Redesigning a nanobody against a SpoVT-AbrB domain-containing protein

The target is a SpoVT-AbrB domain-containing protein from Cytophagales, and the binder is a nanobody.

Target sequence: MSTSTTAPTLSVSATRRVLLSKELCRVLGLKAGHRIDLIPPPRRGGVWHLDIRPRVGKPLTHTPATRPMFFCAHHISRDVLHDGVQVRKRIKLVLADEVAATAGLYRLLEQ
Starting nanobody sequence: QVQLQESGGGLVQPGGSLRLSCAASGDVSDLLVLGWYRQSPGKQRELVATINRVGSKNHVYSVKGRFTISRENAKNAWYLQMNSLKPEDTGVYYCHAIFADPSDSWGQGTQVTVSS

Folding the sequences together gives this model.
């Protein structure tokens, strides 16, 4: 009874490198050069958002087809990455619902 | 309920500068992203620049290096500094705020005309 873990996710490292899973890119139609913005919560434990509306944000880096696309989100503060003891090594976020007011803006849930 | 009011538009010669202001009334603590848009005659409204709730700024290529979005948190206001204006920048400029409680607000617009 094993299942494939193909959820549409992204991860944020302590150095603010954001890696997008291939399933996330497939579900949202993201390609190299597509501009996106990752919006952290104002404090730990809040809701993250992903903005994929065209023409703004950081461009996804061109990568070989076998490697995940990424960008660097230097705007994310250490407070958001911190767990109260240390900066977390990696935060994994799963794609949730689209914000009803604006197409292309999605909630992300911490795993 | 947040309401937005733009100001600072006007007539300016090519190469000139204008500073647009967007003032918010109400509680902006749930803000996700602020944007400036513009609409030229006969065209669809287009994004110009954004600033998200943590201050990360993005500008579309056509205005990069000439326009700068900013926010003054203490005054519930944000700005678009427009330098080296070109006739192509002519249009109605709107500010737009998106909130996490899935609401958004548009201002009513301010006219910018760049003409000799």
């Amino acid at each position: 009874m094993s299942t494939s873990t193909t959820a549409p996710t992204l991860s944020v490292s302590a150095t603010r490198r954001v890696l997008l899973s291939k399933e996330l890119c497939r579900v949202l139609g993201l390609k190299a050069g597509h501009r996106i913005d990752l919006i952290p919560p104002p404090r730990r434990g809040g809701v993250w958002h992903l903005d994929i509306r065209p023409r703004v944000g950081k461009p996804l880096t061109h990568t070989p087809a076998t490697r995940p696309m990424f960008f660097c989100a230097h705007h994310i503060s250490r407070d958001v990455l911190h767990d109260g003891v240390q900066v977390r090594k990696r935060i994994k976020l799963v794609l949730a619902d689209e914000v009803a007011a604006t197409a292309g803006l999605y909630r992300l849930l911490e795993q | 309920q947040v309401q937005l009011q733009e100001s600072g538009g006007g007539l300016v010669q090519p190469g000139g500068s204008l500073r647009l202001s967007c003032a918010a009334s109400g509680d902006v603590s749930d803000l996700l992203v602020l944007g400036w848009y513009r609409q030229s005659p006969g065209k669809q409204r287009e994004l110009v620049a954004t600033i998200n709730r943590v201050g990360s700024k993005n500008h579309v290529y056509s205005v990069k290096g000439r326009f700068t979005i900013s926010r003054e948190n203490a005054k519930n206001a944000w700005y678009l500094q427009m330098n080296s204006l070109k006739p192509e920048d002519t249009g109605v400029y709107y500010c737009h705020a998106i909130f996490a409680d899935p609401s958004d607000s548009w201002g009513q617009g301010t006219q910018v005309t760049v003409s000799s």

Every structure described here was modelled, and whether a replacement helped, hurt or made no difference to binding was likewise judged by computation, not by experiment.

1. The first design made the replacement Leu32Phe in CDR1, the first of the nanobody's three binding loops. Modelled in complex with the target, this variant was seemingly a much weaker binder, so the starting design remained the best design so far. Leu32 had packed against the target's His49. With phenylalanine there, the model could not settle on a reliable placement, so no new contacts can be read. A likely reason is size: the aromatic ring is bulkier than leucine's side chain and may not fit the same space.

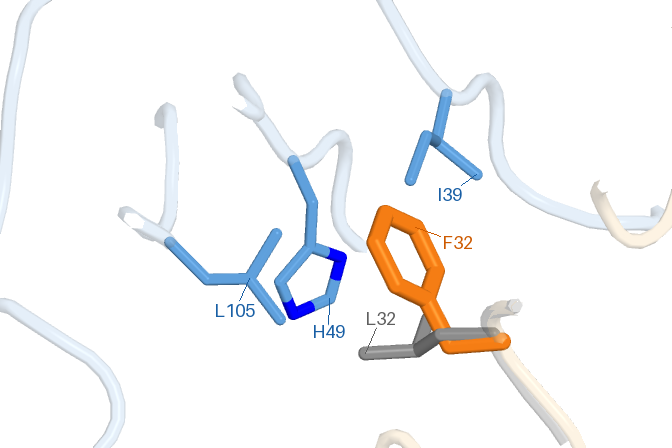
Close-up of Leu32Phe laid onto the earlier design's pose, with the old side chain in gray, the new one in orange and the target's Ile39, His49 and Leu105 in blue. These views use one predicted model apiece and draw its polar contacts as dashes; some don't hold up in repeat predictions, and the text doesn't count them.

2. The second design carried Thr50Ile, in CDR2. When it came to this replacement, predicted binding to the target got far worse, and the starting sequence was kept. Thr50 had rested against the target's Val56. Isoleucine might seem suited to a valine neighbor, yet the variant's placement was too uncertain to interpret. Isoleucine lacks threonine's hydroxyl group, and losing that polarity may have been costly.

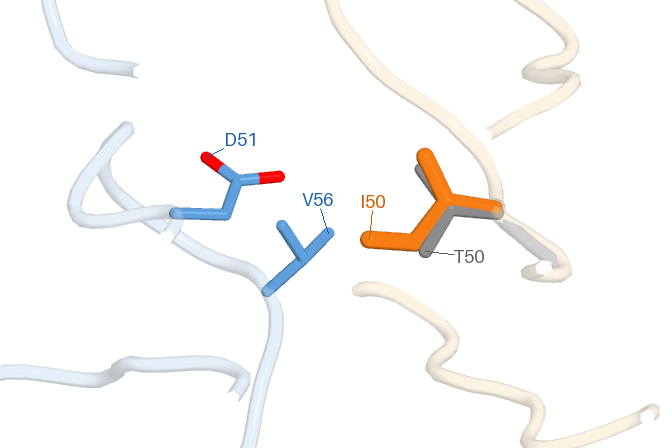
Close-up of Thr50Ile laid onto the earlier design's pose, with the target's Asp51 and Val56.

3. The third design tested Ser56Thr, also in CDR2. The variant showed essentially unchanged predicted binding, and it was not carried forward. Ser56 had packed against the target's His75; Thr56 made only marginal contact with His75 and Asp37. Elsewhere, the binder's Asn58 gained a hydrogen bond to the backbone of the target's Gly57. Serine and threonine both carry a hydroxyl and differ little in size, which probably explains the small effect.

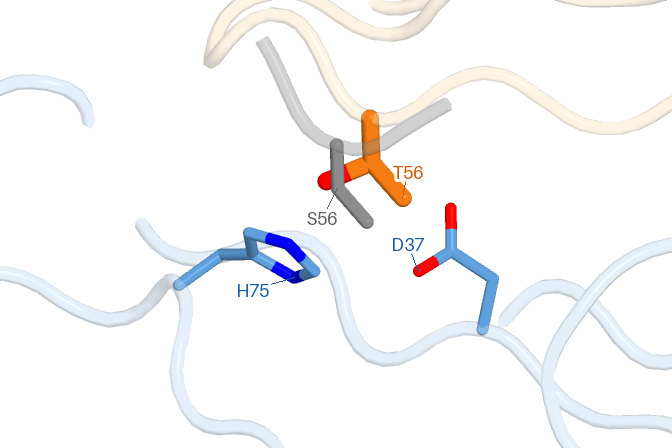
Close-up of Ser56Thr, with the target's Asp37 and His75.

4. The fourth design replaced another CDR2 residue, Asn58Pro. The binder bearing it was predicted to engage the target far more tightly than the starting design did, and it became the best design so far. Asn58 had packed against the target's Val56 and Gly57, whereas Pro58 packed against Arg55. The binder's Asn52 also gained a hydrogen bond to the target's Asp51. Proline's compact, nonpolar side chain may suit this spot better than a polar amide, though these modest contact changes do not fully account for so large a gain.

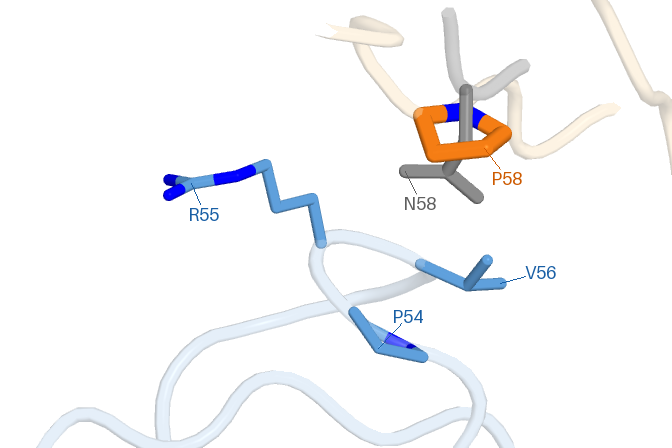
Close-up of Asn58Pro, with the old binder laid onto the new pose and the target's Pro54, Arg55 and Val56.

5. The fifth design, built on Pro58, made the replacement Ile98Trp in CDR3. Should this change be made, recognition of the target would be expected to deteriorate greatly, so isoleucine stayed. Ile98 had packed against the target's Ala101 and Thr102. No dependable placement emerged for the tryptophan variant. Tryptophan is much larger than isoleucine, and beside these small target residues there may have been no room for it.

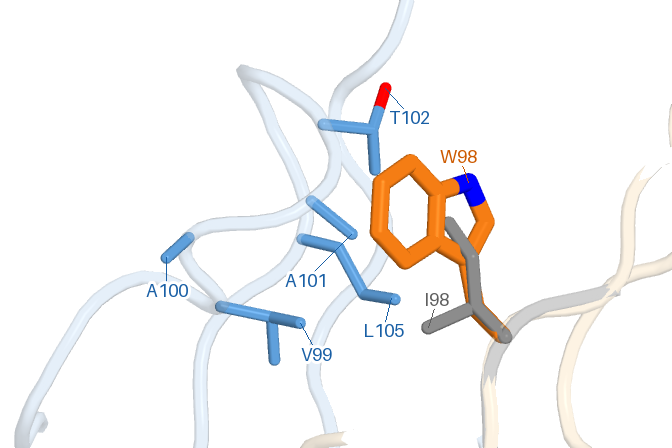
Close-up of Ile98Trp laid onto the earlier design's pose, with the target's Val99, Ala100, Ala101, Thr102 and Leu105.

6. The sixth design combined two CDR2 replacements, Arg53Ile + Ser56Asp. Modelled with the target, the double variant was seemingly a much weaker binder, and neither change was kept. The binder's Arg53 had made a hydrogen bond to the backbone of the target's Pro40, and Ser56 one to Asp37. Both new side chains were left without lasting contact with the target, and the binder shifted its position. Isoleucine's side chain cannot form hydrogen bonds, and Asp56 would bring negative charge toward the target's Asp37; either could have contributed, but the pair was not separated.

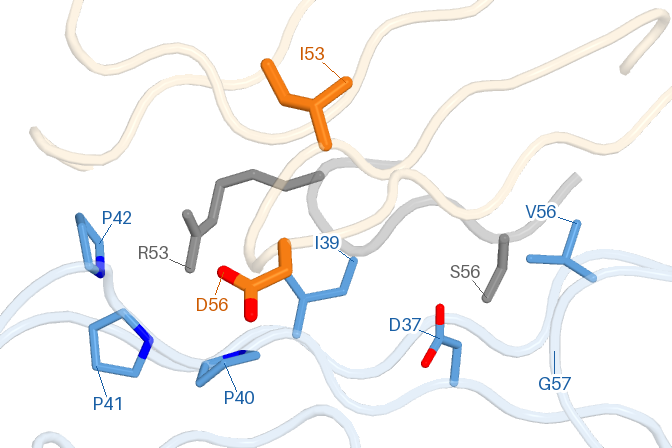
Close-up of Arg53Ile + Ser56Asp, with the target's Asp37, Ile39, Pro40, Pro41, Pro42, Val56 and Gly57.

7. The seventh design paired a CDR1 replacement with one in CDR3: Leu31Phe + Pro102Glu. With these two changes, predicted binding to the target got better, and the pair was carried forward together. Position 31 had no lasting contact with the target before or after. Pro102 had only grazed the target's Val99 and Arg107; Glu102 packed against His49 and Val99, formed a hydrogen bond to His49 and made a salt bridge with Arg107. Opposite charges meeting at Arg107 offer a plausible reason, but the two replacements were never tested apart, so the credit remains shared.

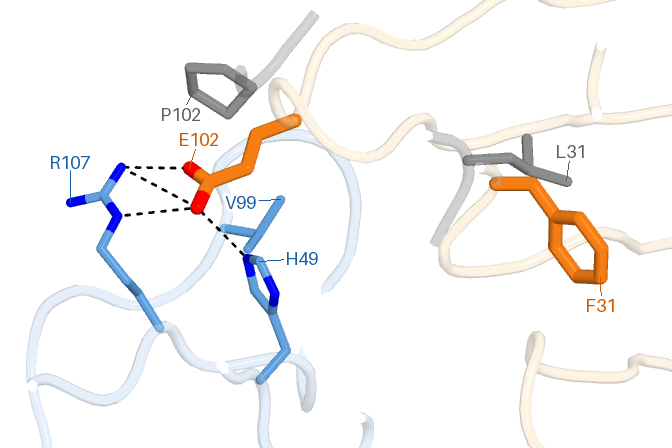
Close-up of Leu31Phe + Pro102Glu, with the target's His49, Val99 and Arg107.

8. The eighth design made the replacement His59Leu in CDR2. The variant showed about the same predicted binding as the best design so far, and histidine was retained. His59 had lightly touched the target's Arg55 and Gly57; Leu59 touched only Arg55, just as lightly. The binder's Leu32 also came to pack against Ile39. With so little contact at position 59 to begin with, there was probably little to lose.

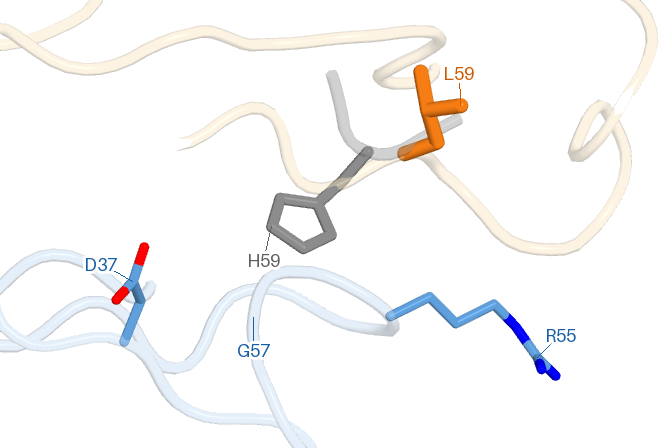
Close-up of His59Leu, with the target's Asp37, Arg55 and Gly57.

9. The ninth design returned to CDR1 with Leu32Tyr. The binder bearing it was predicted to engage the target far less tightly than the best design so far, which stayed as it was. Leu32 had packed against the target's His49 and Leu105; Tyr32 kept His49 but lost Leu105. Glu102 in the binder also stopped packing against Val99. Like phenylalanine, tyrosine is bulkier than leucine, so a poor fit is again a reasonable inference.

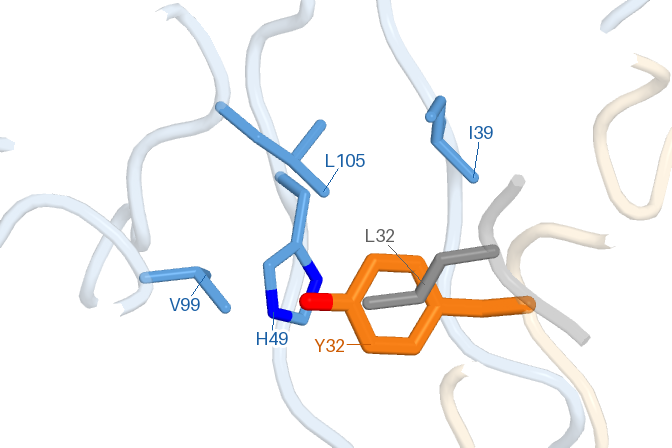
Close-up of Leu32Tyr, with the target's Ile39, His49, Val99 and Leu105.

10. The tenth design tried Asn52Ala in CDR2. Should this change be made, recognition of the target would be expected to continue nearly unaltered; asparagine was kept. Asn52 had made hydrogen bonds to the target's Asp37 and Asp51 and packed against Asp37 and Ile39. Ala52 kept only the packing on Ile39. The binder shifted, and its Tyr37 gained a hydrogen bond to the target's Arg53, which may have offset the loss.

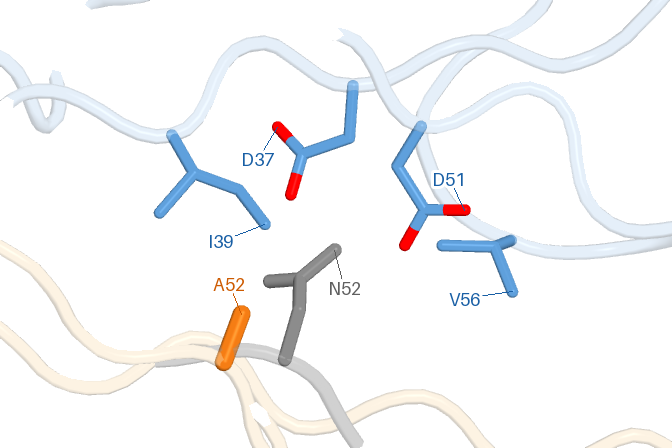
Close-up of Asn52Ala, with the target's Asp37, Ile39, Asp51 and Val56.

11. The eleventh design joined a CDR1 replacement to one in CDR2: Asp30Glu + Thr50Phe. Modelled in complex with the target, it was seemingly a weaker binder, and both changes were dropped. Glu30 kept Asp30's packing on the target's Pro42 and added a salt bridge with Arg43. Thr50 had both packed against the target's Arg53 and hydrogen-bonded to it; Phe50 kept the packing, added Val56 and lost the hydrogen bond. Losing threonine's hydroxyl may have mattered, though the pair leaves the cause open.

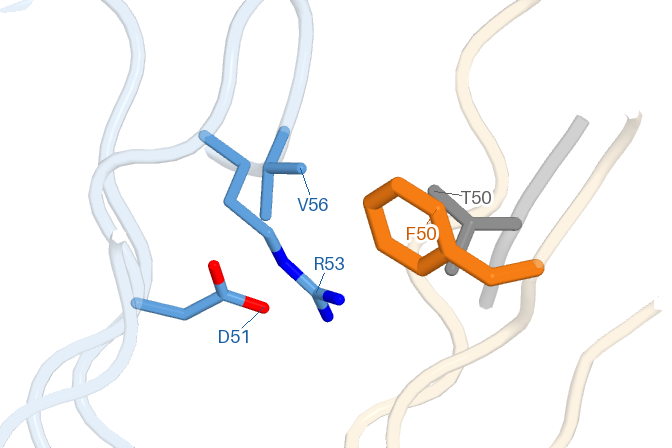
Close-up of Thr50Phe from the Asp30Glu + Thr50Phe design, with the target's Asp51, Arg53 and Val56.

12. The twelfth design made the replacement Val33Glu in CDR1. When it came to this change, predicted binding got worse, and valine was retained. Val33 had packed against the target's Arg53. Glu33 formed a salt bridge with that arginine but also sat close to the target's Asp51, which carries the same negative charge. Hydrogen bonds from the binder's Thr50 to Arg53 and from Asn52 to Asp51 disappeared. Repulsion from Asp51 may have outweighed the new attraction.

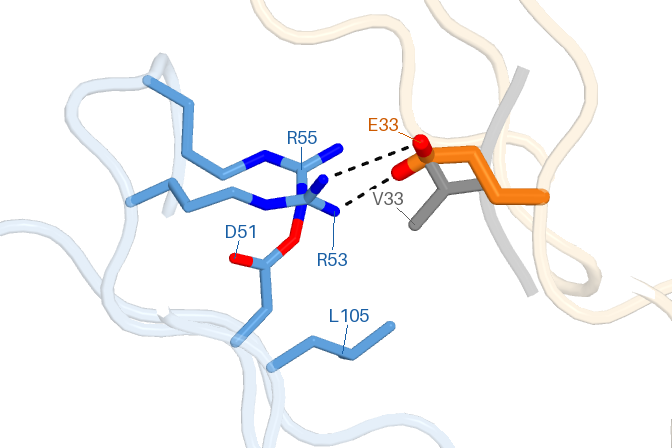
Close-up of Val33Glu, with the target's Asp51, Arg53, Arg55 and Leu105.

13. The thirteenth design tested Val33Gly at the same position. The variant showed greatly reduced predicted binding, and valine stayed again. Glycine has no side chain with which to replace valine's packing on the target's Arg53, a probable part of the problem. The modelled placement was too unsure to say what else changed.

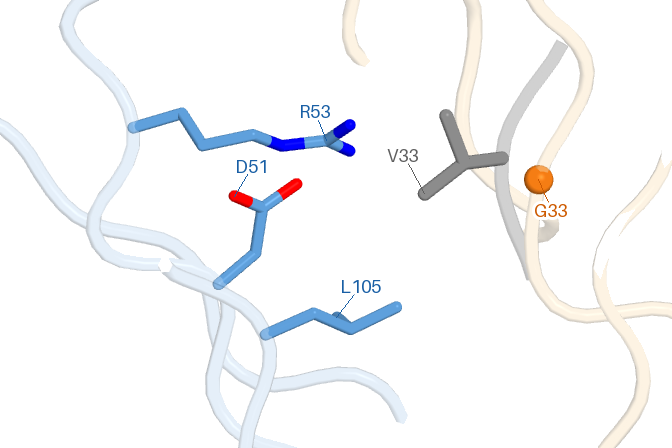
Close-up of Val33Gly, with the target's Asp51, Arg53 and Leu105.

14. The fourteenth design carried His96Phe, in CDR3. The binder bearing it was predicted to engage the target far less tightly than the best design so far, so histidine was kept. His96 had only brushed the target's Ala101, and the phenylalanine variant found no trustworthy placement. Such slight contact does not explain so large a loss.

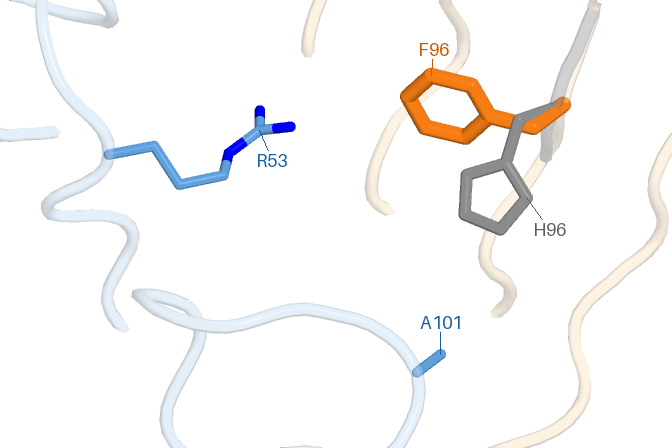
Close-up of His96Phe laid onto the earlier design's pose, with the target's Arg53 and Ala101.

15. The fifteenth design repeated Thr50Ile, now alongside Pro58, Phe31 and Glu102. Should this change be made, recognition of the target would be expected to deteriorate greatly, as it had in the starting design. Threonine remained. Here Thr50 had packed against the target's Arg53 and hydrogen-bonded to it, while Ile50 packed only against Val56. The binder also shifted, losing Asn52's hydrogen bond to Asp51. The result again fits a need for threonine's polar hydroxyl.

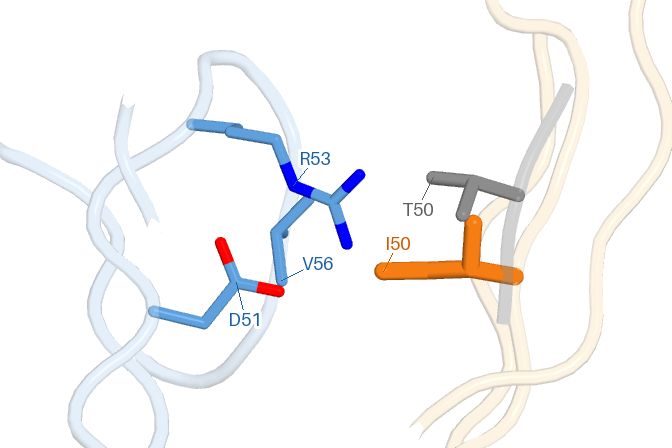
Close-up of Thr50Ile in the later design, with the target's Asp51, Arg53 and Val56.

16. The sixteenth design combined Val33Trp + His59Gln, in CDR1 and CDR2. Modelled with the target, it was seemingly a much weaker binder, and neither replacement was kept. Yet the contacts grew: Trp33 packed against the target's Asp51, Arg53, Thr102 and Leu105 and hydrogen-bonded to Asp51, while Gln59 packed against and hydrogen-bonded to Arg55. The contacts therefore do not explain the loss. Tryptophan's bulk may be a burden here, but the pair was not separated.

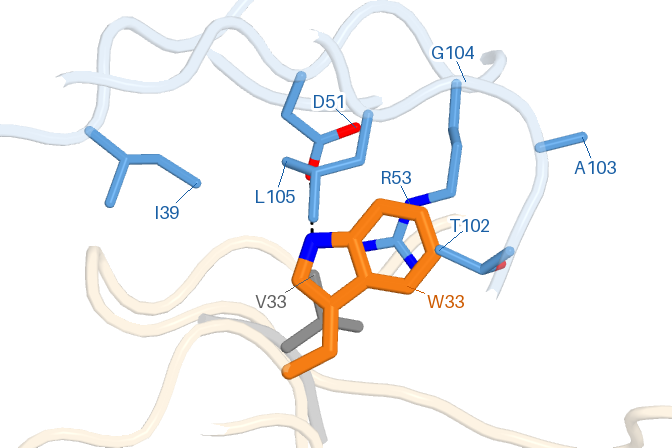
Close-up of Val33Trp from the Val33Trp + His59Gln design, with the target's Ile39, Asp51, Arg53, Thr102, Ala103, Gly104 and Leu105.

17. The seventeenth design made the replacement Leu32Asn in CDR1. With this change, predicted binding to the target got far worse, and leucine stayed. Leu32 had packed against the target's His49 and Leu105; the asparagine variant could not be placed with confidence. Asparagine is close to leucine in size but polar, so it is probably a poor partner for Leu105.

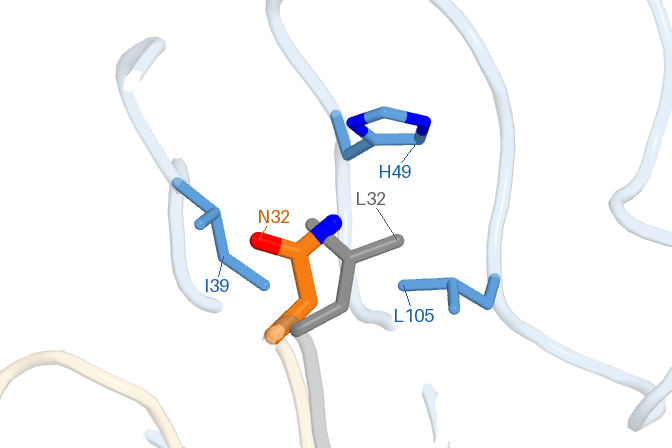
Close-up of Leu32Asn laid onto the earlier design's pose, with the target's Ile39, His49 and Leu105.

18. The eighteenth design replaced a CDR2 residue, Arg53Trp. The variant showed improved predicted binding to the target and became the best design so far. The binder's Arg53 had hydrogen-bonded to the backbone of the target's Pro40 and packed against Pro42. Trp53 kept that hydrogen bond and packed against Pro40, Pro41 and Pro42. A broad aromatic surface suits a run of prolines, which likely helped. Some contacts elsewhere were exchanged: Tyr37 gained a hydrogen bond to the target's Arg53, while Asn52 lost its bond to Asp51.

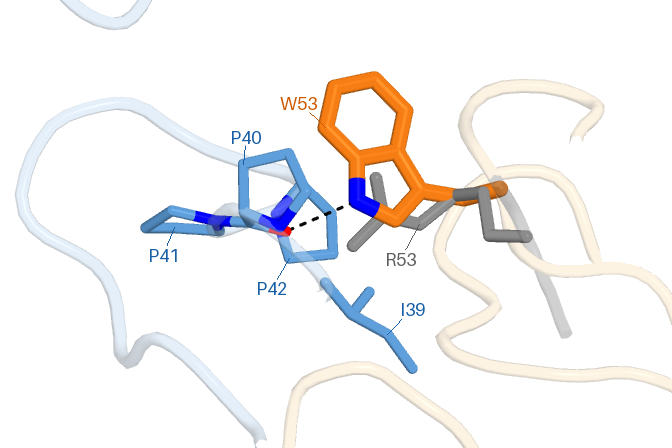
Close-up of Arg53Trp, with the target's Ile39, Pro40, Pro41 and Pro42.

19. The nineteenth design added Asn52Ile in CDR2. The binder bearing it was predicted to engage the target less tightly than the best design so far, and asparagine was retained. Asn52 had hydrogen-bonded to the target's Asp37 and packed against Ile39; Ile52 kept only the packing. The binder's Tyr61 gained a hydrogen bond to Asp37 but lost its packing on Arg55. Loss of polarity may have contributed, but Asn52Ala had lost the same bond at little cost in an earlier background, so isoleucine's greater bulk may matter too.

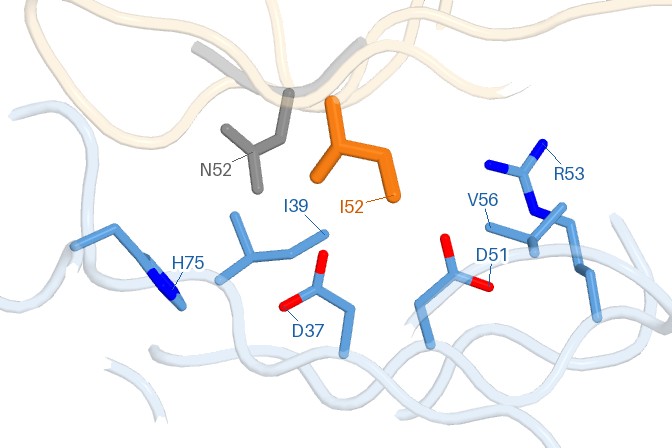
Close-up of Asn52Ile, with the target's Asp37, Ile39, Asp51, Arg53, Val56 and His75.

The overall best was therefore the design that introduced Arg53Trp, which also carried Asn58Pro and Leu31Phe + Pro102Glu. It was predicted to bind far better than the starting design.

Final nanobody sequence: QVQLQESGGGLVQPGGSLRLSCAASGDVSDFLVLGWYRQSPGKQRELVATINWVGSKPHVYSVKGRFTISRENAKNAWYLQMNSLKPEDTGVYYCHAIFADESDSWGQGTQVTVSS

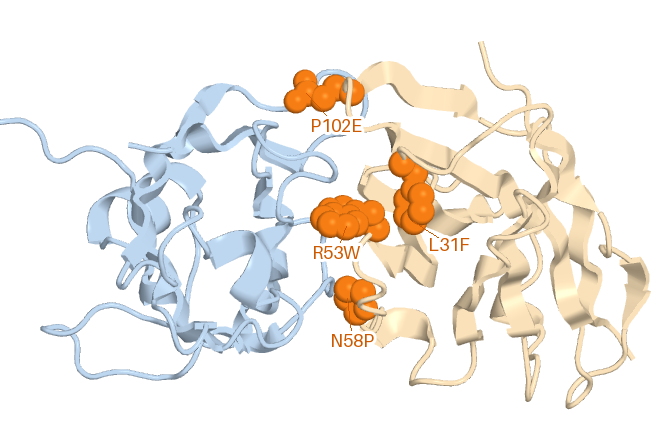
The whole final complex, with the target in pale blue, the binder in pale orange and the side chains that differ from the start shown as orange spheres.

What this target wants from a binder, as far as the predictions show, is a close-fitting CDR1, a CDR2 that mixes polar and nonpolar groups, and a CDR3 that offers both a modest nonpolar side chain and a negative charge.

In CDR1, the predictions favor leucine at position 32, facing the target's Ile39, Pro42 and His49; larger aromatics and polar asparagine all fared much worse. Valine is favored at 33, where glutamate and glycine each lost ground and tryptophan did so as part of a pair.

In CDR2, tryptophan at 53 is favored against the target's Pro40, Pro41 and Pro42, and proline at 58 beside Val56 and Gly57. Threonine is the safe choice at 50, near the target's Arg53 and Val56: isoleucine failed there twice, and phenylalanine did no better in a pair. At 52, asparagine bonds to Asp37; alanine was tolerated in one background, while isoleucine was unfavorable in another. Positions 56 and 59 accepted a conservative threonine and a leucine respectively, without gain.

In CDR3, isoleucine at 98 suits the small residues Ala101 and Thr102, and tryptophan is best avoided. Histidine at 96 should stay, although its contacts do not show why. Glutamate at 102 can pair with the target's Arg107 and reach His49, but its benefit was seen only together with Phe31.

The broader lesson is to match charge and shape locally. Negative charge looks useful near Arg107 but risky near Asp51, and additional contacts alone did not guarantee stronger predicted binding.